Single substitutions in a minibinder against an Rrf2 family transcriptional regulator

Target, an Rrf2 family transcriptional regulator from Candidatus Shapirobacteria: MITISKKVEYSIELLSFLIKTGDKAVSLMEVSKKTGLPYRFLGQVAIDLRKGGIVEGREGKMGGYLLMKGWKDKTLFDLLTALGENKGMVKCLGLGEKCSRENGCKMRNIWQKLEMDFLNDLKKIKLNEI

Starting binder, 75 residues: SLEEEFESAYNRLAVFVANYYDDDDEEFKADSDVALDAFDEALELLEEGASEEEFEAAFEKAYNRFMEFRRKVLQ

Predicted starting complex, target first:
């Protein structure tokens, strides 16, 4: 079974708030109060999402976070990439040293294919579908 | 209200950090933590039901640290 990290889970909750709000900025304090999620962790998520071109920060009294123009073209793959969660899902691929021609080279190829297929499926799911 | 002003200021700090954050700037990250910690301390006082005087003093301290941080980043 694939396990979703807390970072991905919290990011989806934040995005859901932004989608409901539309063009109005949302404060992370408001999100934290309504969800019970840690404010400082939401801040880290927002940094990543901003760097990934999914959200933007608006300064001022009416400021906060809102979805970046074009967010509907972003996918779950884009989300995982922004969060740094798209790297080496299989340990063998992450190690890169022992499993090749010496022993078990077949397992490496199988896991690479499965990882590619999974990542390609994530590219088919748009953020506005969640 | 004083609580509303605090929440607005905390939101402004959070947005400022997100907009200027650079993974490679360890000084920025450390300075941002100092400012965020000061706001968290004030928030804890508010949540524990501390006197308005205690909360206001903590908020003023946190706000001053935010303004110093902002000035340093924007210079």
């Amino acid at each position: 079974m694939i396990t979703i990290s807390k970072k991905v889970e919290y990011s989806i909750e934040l995005l859901s708030f932004l989608i409901k709000t539309g063009d109005k900025a949302v404060s992370l304090m408001e999100v934290s109060k309504k969800t019970g999620l840690p404010y400082r962790f939401l801040g880290q998520v927002a940094i990543d999402l901003r760097k990934g071109g999914i959200v933007e920060g608006r300064e001022g009294k009416m400021g906060g976070y809102l979805l970046m123009k074009g967010w509907k073209d972003k996918t779950l793959f884009d989300l995982l990439t922004a969060l740094g969660e798209n790297k080496g899902m299989v340990k063998c691929l992450g190690l890169g040293e022992k499993c090749s021609r010496e022993n078990g080279c077949k397992m490496r190829n199988i896991w690479q294919k499965l990882e590619m297929d999974f990542l390609n499926d994530l590219k088919k799911i748009k953020l506005n579908e969640i | 209200s004083l609580e509303e002003e605090f929440e607005s200021a905390y939101n402004r700090l959070a947005v400022f950090v997100a907009n200027y954050y650079d993974d490679d700037d360890e000084e920025f990250k450390a300075d941002s933590d100092v400012a965020l910690d000061a706001f968290d301390e004030a928030l804890e006082l508010l949540e524990e039901g501390a006197s308005e005087e205690e909360f206001e003093a903590a908020f003023e301290k946190a706000y001053n640290r935010f303004m110093e941080f902002r000035r340093k980043v924007l210079q």

The site combines helical residues of the target (Met29, Lys33, Tyr39, Arg40, Ile47, Arg50 and Lys51) with the strands and loop running from Gly57 to Tyr65. The binder lays its first helix across this surface, with further contacts from the following loop and its second and third helices. All structures and outcomes are computational predictions, judged at the interface, and none is measured. Every substitution is in the binder, and each mutant is made from and compared with the current lead, initially the starting design.

The first mutant, p.Tyr21Leu, changes a loop residue that rests against target Ile47. Per the model, it probably lowers affinity. No reliable binding pose emerges, so the leucine's contacts are unknown. The broad aromatic ring may cover Ile47 in a way that a shorter, branched side chain cannot.

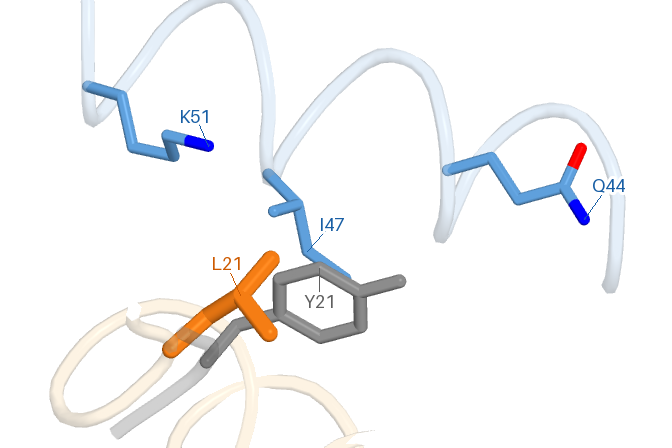
The p.Tyr21Leu site near target Gln44, Ile47 and Lys51, with the old side chain in gray, the new one in orange and target residues in blue. These views use one predicted model apiece and draw its polar contacts as dashes; the description keeps to bonds found in a majority of the models.

In the third helix, p.Arg70Gln replaces an arginine that forms a salt bridge with target Glu59. The computed outcome is flat for binding, and the mutant is not retained. Gln70 makes no persistent contact with the target, which suggests that the bridge contributes little, as is common for ion pairs exposed to water.

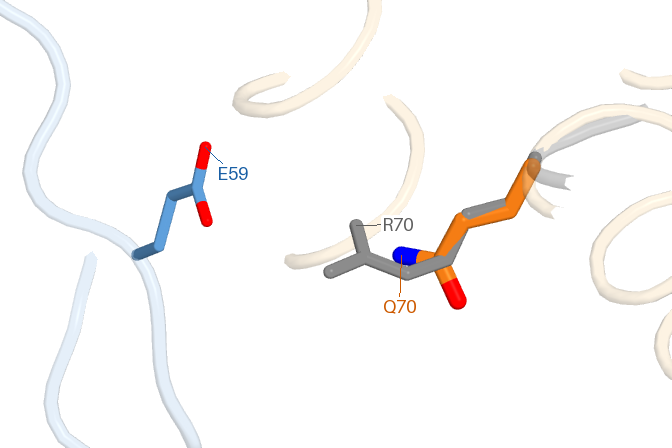
Substitution p.Arg70Gln beside target Glu59.

Substitution p.Val15Phe alters a first-helix residue nestled against target Gly57, Arg58, Glu59, Gly64 and Tyr65. With the current lead as the baseline, it reduces predicted affinity. The model cannot place this mutant with confidence. Glycines let a partner come very close to the target's backbone, and a phenyl ring is probably too bulky for that space.

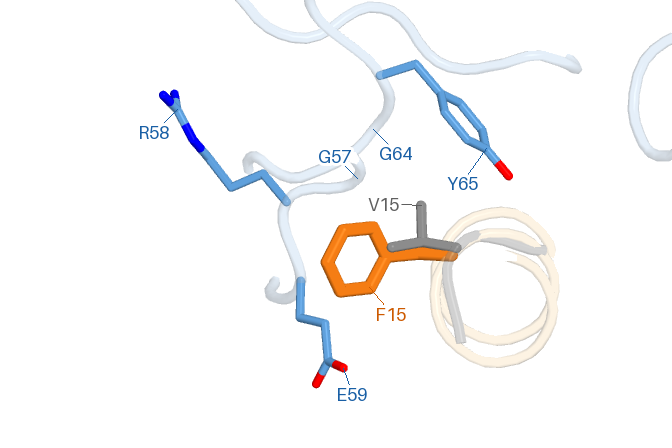
The p.Val15Phe mutant laid onto the earlier design's pose, with target Gly57, Arg58, Glu59, Gly64 and Tyr65.

One helical turn earlier, p.Asn11Ser shortens a residue that touches target Ser27 and hydrogen-bonds to the backbone of target Gly63. The modelled complex appears less stable than that of the current lead. Its pose is uncertain, but serine may be too short to reach the polar groups that asparagine meets.

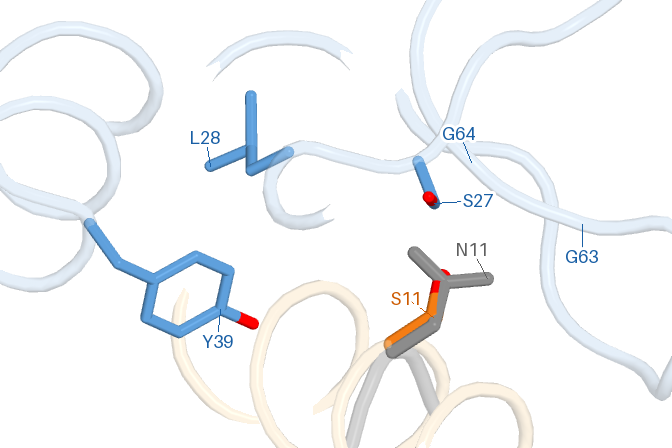
Substitution p.Asn11Ser among target Ser27, Leu28, Tyr39, Gly63 and Gly64.

At the same position, p.Asn11Asp puts a carboxylate in place of the amide that contacts target Ser27 and Gly63. By the model's reckoning, this mutant is a stronger binder, and it becomes the current lead. Asp11 gives up the Gly63 bond but stays against Ser27, and it hydrogen-bonds to target Ser27, Tyr39 and the backbone of Met29. A further bond to Tyr39 involves backbone atoms. Aspartate keeps the reach that serine lacks, and its charged oxygens probably suit this cluster of hydroxyl and backbone donors better than an amide does.

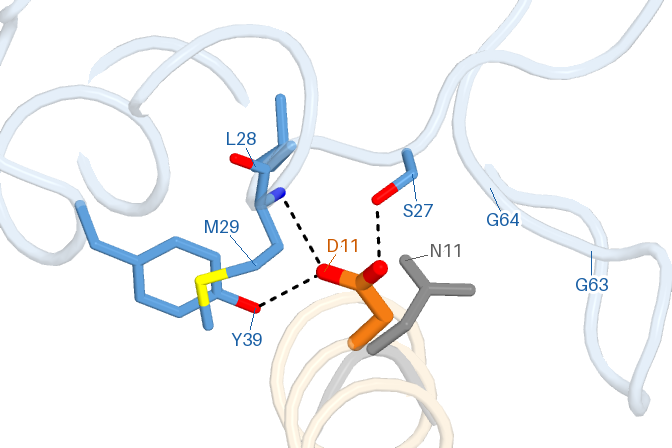
Substitution p.Asn11Asp among target Ser27, Leu28, Met29, Tyr39, Gly63 and Gly64.

Near the end of the first helix, p.Asn19Gly removes a side chain that, in the current lead, lies against target Gly57 and hydrogen-bonds to its backbone. The change is predicted to hurt binding severely. No dependable pose is found. Loss of the bond to the target's strand and glycine's tendency to loosen a helix could both contribute.

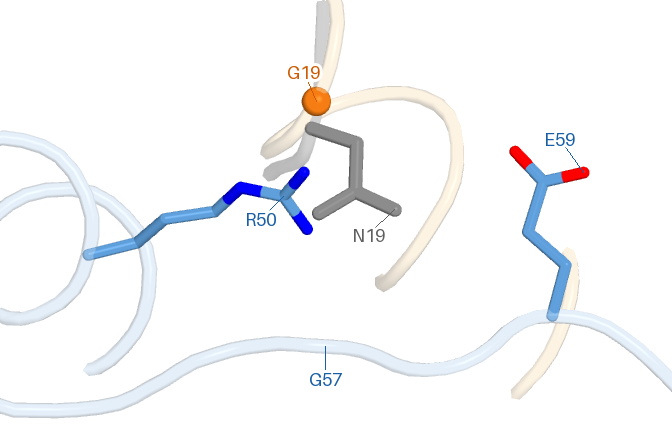
Substitution p.Asn19Gly near target Arg50, Gly57 and Glu59.

In the second helix, p.Leu36Tyr enlarges a residue that leans on target Arg40. The model indicates that affinity probably falls. Tyr36 still meets Arg40, but binder Arg12 loses its contact with target Gly60, and binder Asn19 no longer sits snugly against target Gly57. The larger ring may shift the binder enough to loosen the first helix.

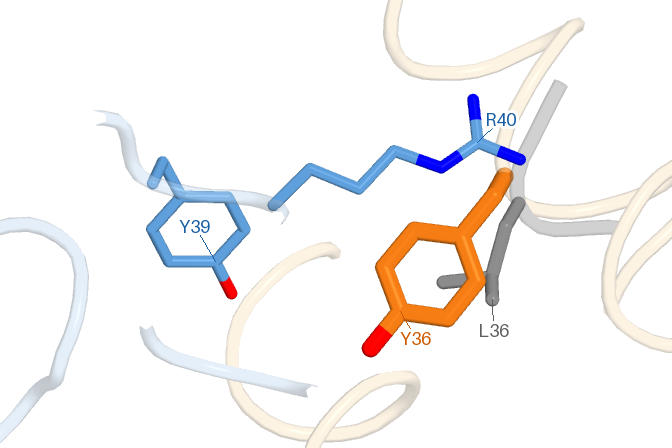
Substitution p.Leu36Tyr beside target Tyr39 and Arg40.

Substitution p.Val15Ala trims the valine that fits against the target between Gly57 and Tyr65. Computed against the current lead, the outcome is strongly negative for binding. The mutant has no well-defined pose. A lone methyl group probably leaves a gap, so together with the phenylalanine result this points to a narrow size preference.

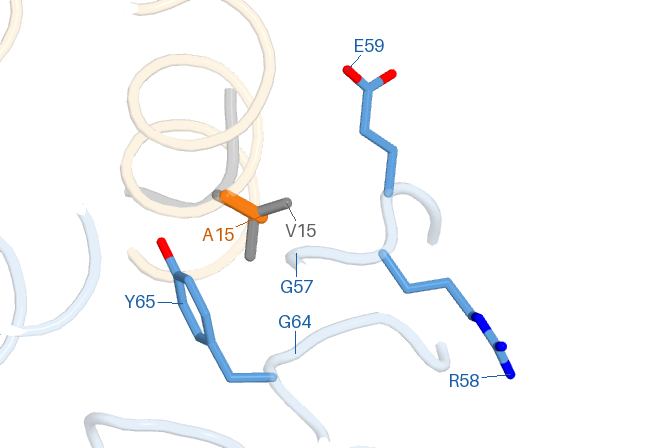
Substitution p.Val15Ala with target Gly57, Arg58, Glu59, Gly64 and Tyr65.

Substitution p.Arg12Leu replaces a first-helix arginine that touches Gly60 in the target's loop. Relative to the current lead, it lowers predicted affinity. The binder's placement becomes unreliable, so any explanation is tentative. A branched, nonpolar side chain may be a poor match for the exposed backbone of this loop.

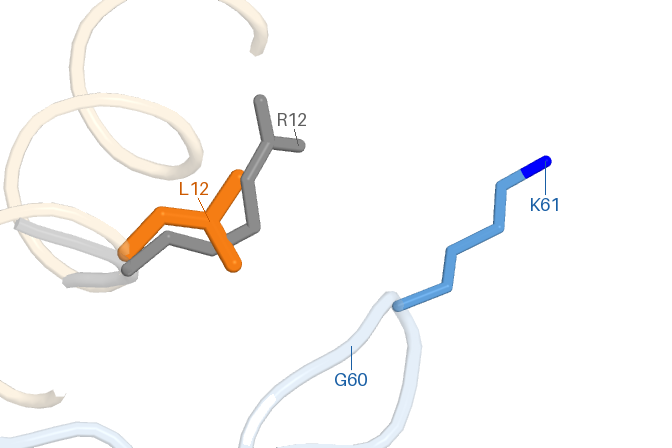
Substitution p.Arg12Leu near target Gly60 and Lys61.

Earlier in that helix, p.Glu7Thr changes a residue that lies against target Met29 and pairs with target Lys33. With threonine here, the predicted complex appears less stable. Thr7 keeps the Met29 contact but loses the salt bridge, and binder Glu3 pairs with Lys33 instead. Binder Asp11 also loses its backbone-mediated bond to target Tyr39, and binder Asn19 its close fit to target Gly57. The replacement bridge apparently does not make up for these losses, and threonine is also less suited to a helix than glutamate.

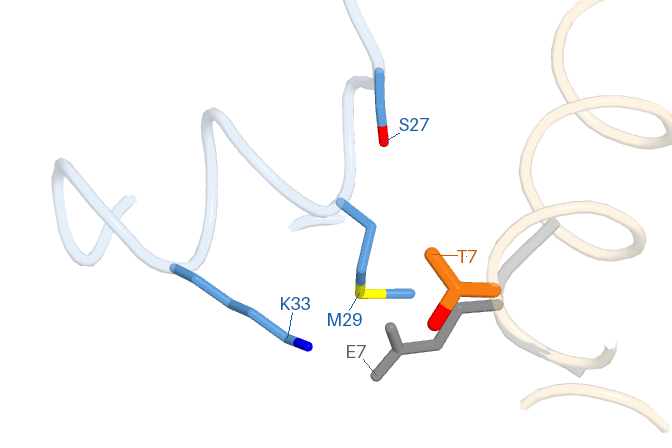
Substitution p.Glu7Thr near target Ser27, Met29 and Lys33.

Substitution p.Tyr10Gly removes a first-helix ring that contacts target Met29 and Tyr39, from a residue that also has a backbone-mediated hydrogen bond to Tyr39. The model rates this mutant a weaker binder. That bond survives, but the ring's contacts vanish, binder Asp11 loses its hydrogen bonds to Tyr39, and binder Arg12 leaves target Gly60. Binder Phe6 now meets Met29 and binder Glu3 pairs with target Lys33, while binder Glu7 comes close to the like-charged target Glu30. The tyrosine probably both covers a hydrophobic patch and positions its neighbours.

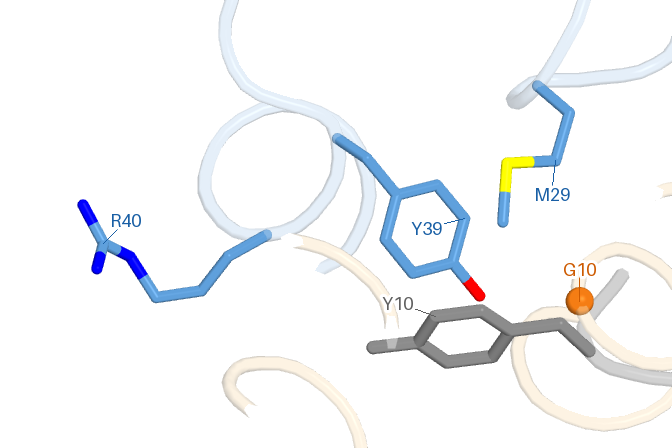
Substitution p.Tyr10Gly with target Met29, Tyr39 and Arg40.

In the binder's loop, p.Asp23Glu lengthens the acid that forms a salt bridge with target Lys51. In the computed evaluation, it hurts binding. Glu23 makes the same bridge, so the contacts do not explain the result.

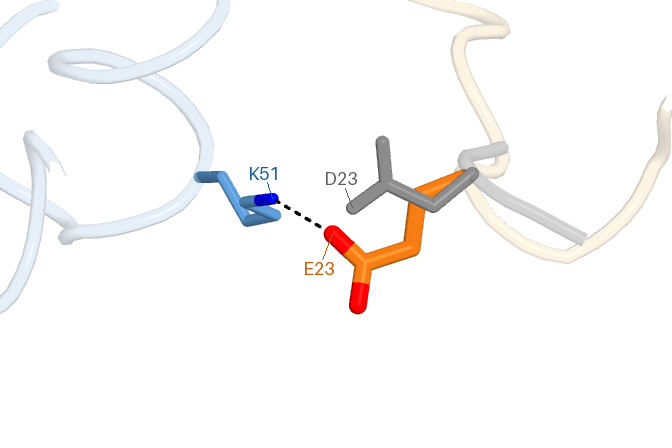
Substitution p.Asp23Glu beside target Lys51.

Substitution p.Val15Gly deletes the side chain that rests on the target's Gly57 to Glu59 stretch, Gly64 and Tyr65. Per the model, affinity probably drops sharply. As with alanine, no trustworthy pose results. The likely cause is again unfilled space, perhaps compounded by a more flexible helix.

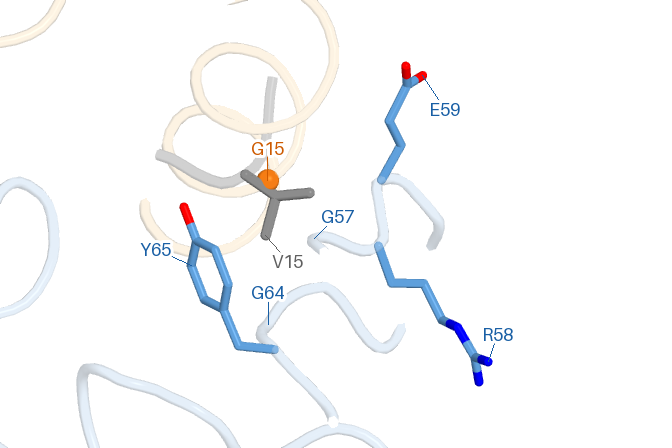
Substitution p.Val15Gly with target Gly57, Arg58, Glu59, Gly64 and Tyr65.

Substitution p.Arg70His places an imidazole where the arginine pairs with target Glu59. The computed effect on binding is about neutral, and the current lead is kept. His70 has no lasting target contact. Binder Asn19 gains a hydrogen bond to Glu59 but loses its close fit to target Gly57, and binder Arg12 parts from target Gly60. As with glutamine, the salt bridge appears dispensable.

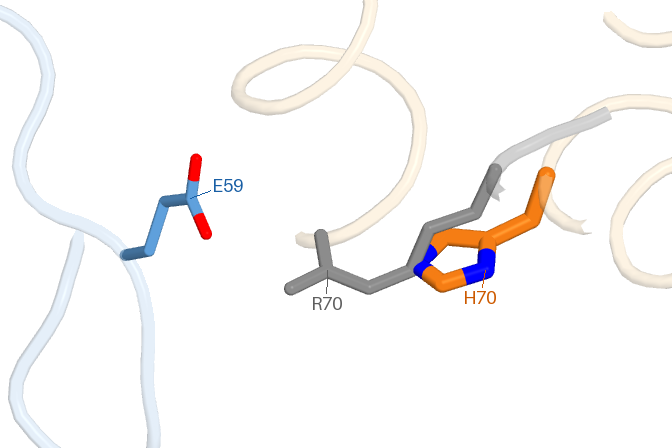
Substitution p.Arg70His beside target Glu59.

Substitution p.Arg12Gln exchanges the arginine next to target Gly60 for a shorter, neutral amide. Measured against the current lead in the model, it raises affinity, and it is carried forward along with Asp11. Gln12 touches Gly60 just as arginine does, so the contacts alone do not account for the gain. One possibility is that glutamine removes a positive charge near target Lys61 while, unlike leucine, remaining polar.

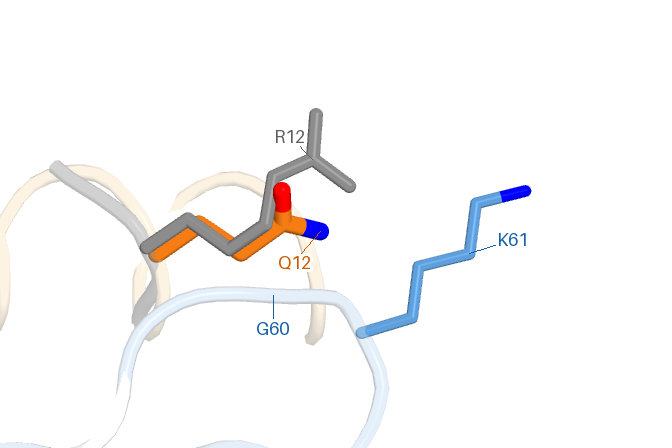
Substitution p.Arg12Gln near target Gly60 and Lys61.

Substitution p.Ala18Met extends a small first-helix residue that contacts target Ile47 and Tyr65. The modelled complex appears far more stable, and this mutant becomes the current lead. Met18 keeps both contacts and also reaches target Ala46, Arg50, Val55 and Glu56, with a backbone-mediated hydrogen bond to Arg50. Binder Asp11 gains a bond to the backbone of target Leu28, while binder Val15 gains a backbone-mediated bond to target Tyr65 and loses touch with target Arg58. The flexible, nonpolar side chain probably fills a pocket between the target's helix and strands that alanine leaves largely empty.

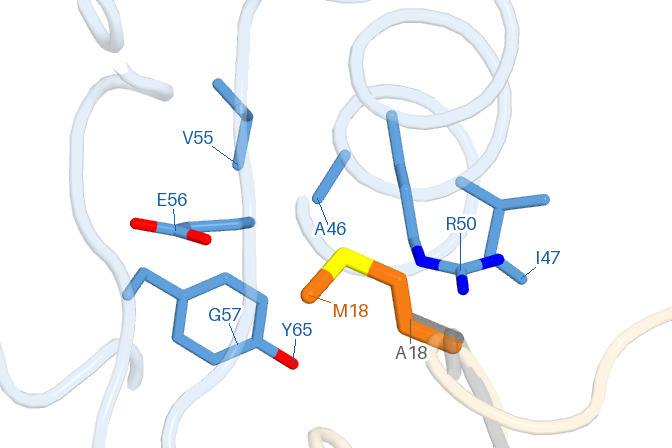
Substitution p.Ala18Met among target Ala46, Ile47, Arg50, Val55, Glu56, Gly57 and Tyr65.

In the second helix, p.Asp33Glu lengthens an acid that pairs with target Arg40. By the model's reckoning, this mutant binds about as well as the current lead, and it is not adopted. Glu33 preserves the salt bridge, which suggests that the flexible arginine accommodates either length.

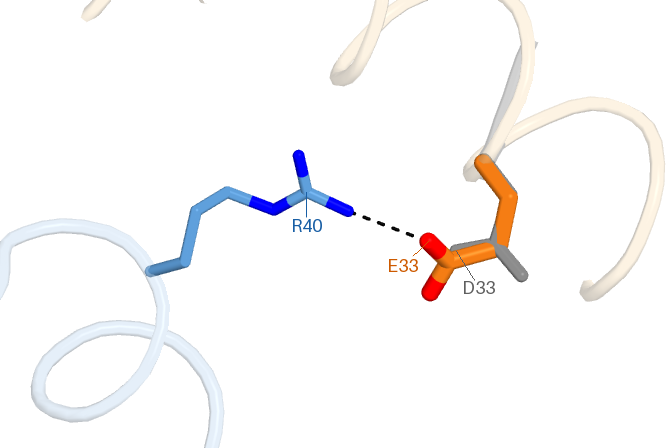
Substitution p.Asp33Glu beside target Arg40.

The best design overall carries p.Asn11Asp, p.Arg12Gln and p.Ala18Met. It is predicted to bind far better than the starting design, and its interface is modelled with confidence.

Final binder: SLEEEFESAYDQLAVFVMNYYDDDDEEFKADSDVALDAFDEALELLEEGASEEEFEAAFEKAYNRFMEFRRKVLQ

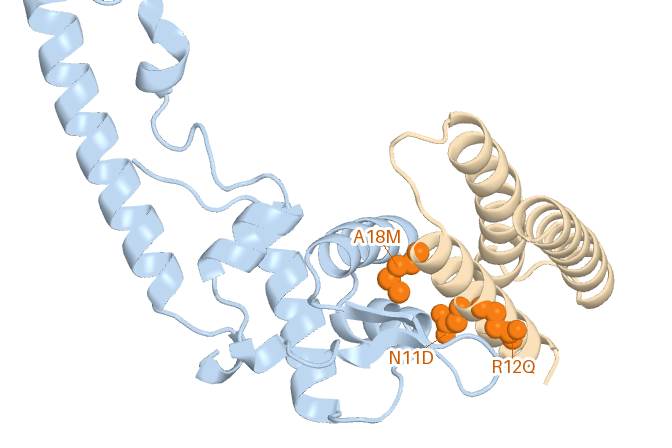
The final complex, with the target in pale blue, the binder in pale orange and side chains that differ from the start as orange spheres.

The predictions favor an interface carried by the binder's first helix. They call for a long, nonpolar side chain such as methionine at position 18, in the pocket by target Ile47, Val55 and Tyr65, and for valine at position 15, against target Gly57 and Gly64. Aspartate at position 11 suits the hydrogen-bond donors around target Ser27 and Tyr39, and neutral, polar glutamine at position 12 suits the target's Gly60 loop. Binder Glu7, Tyr10 and Asn19 are best kept, for their contacts with target Lys33, the Met29 and Tyr39 patch, and Gly57, respectively.

Outside that helix, the predictions favor keeping binder Tyr21 against target Ile47, Asp23 opposite target Lys51, and Leu36 beside target Arg40. Either acid serves at binder position 33, and the salt bridge from position 70 seems optional. The changes to avoid are shrinking or greatly enlarging residue 15, glycine at 10 or 19, threonine at 7, serine at 11, leucine at 12 or 21, glutamate at 23 and tyrosine at 36.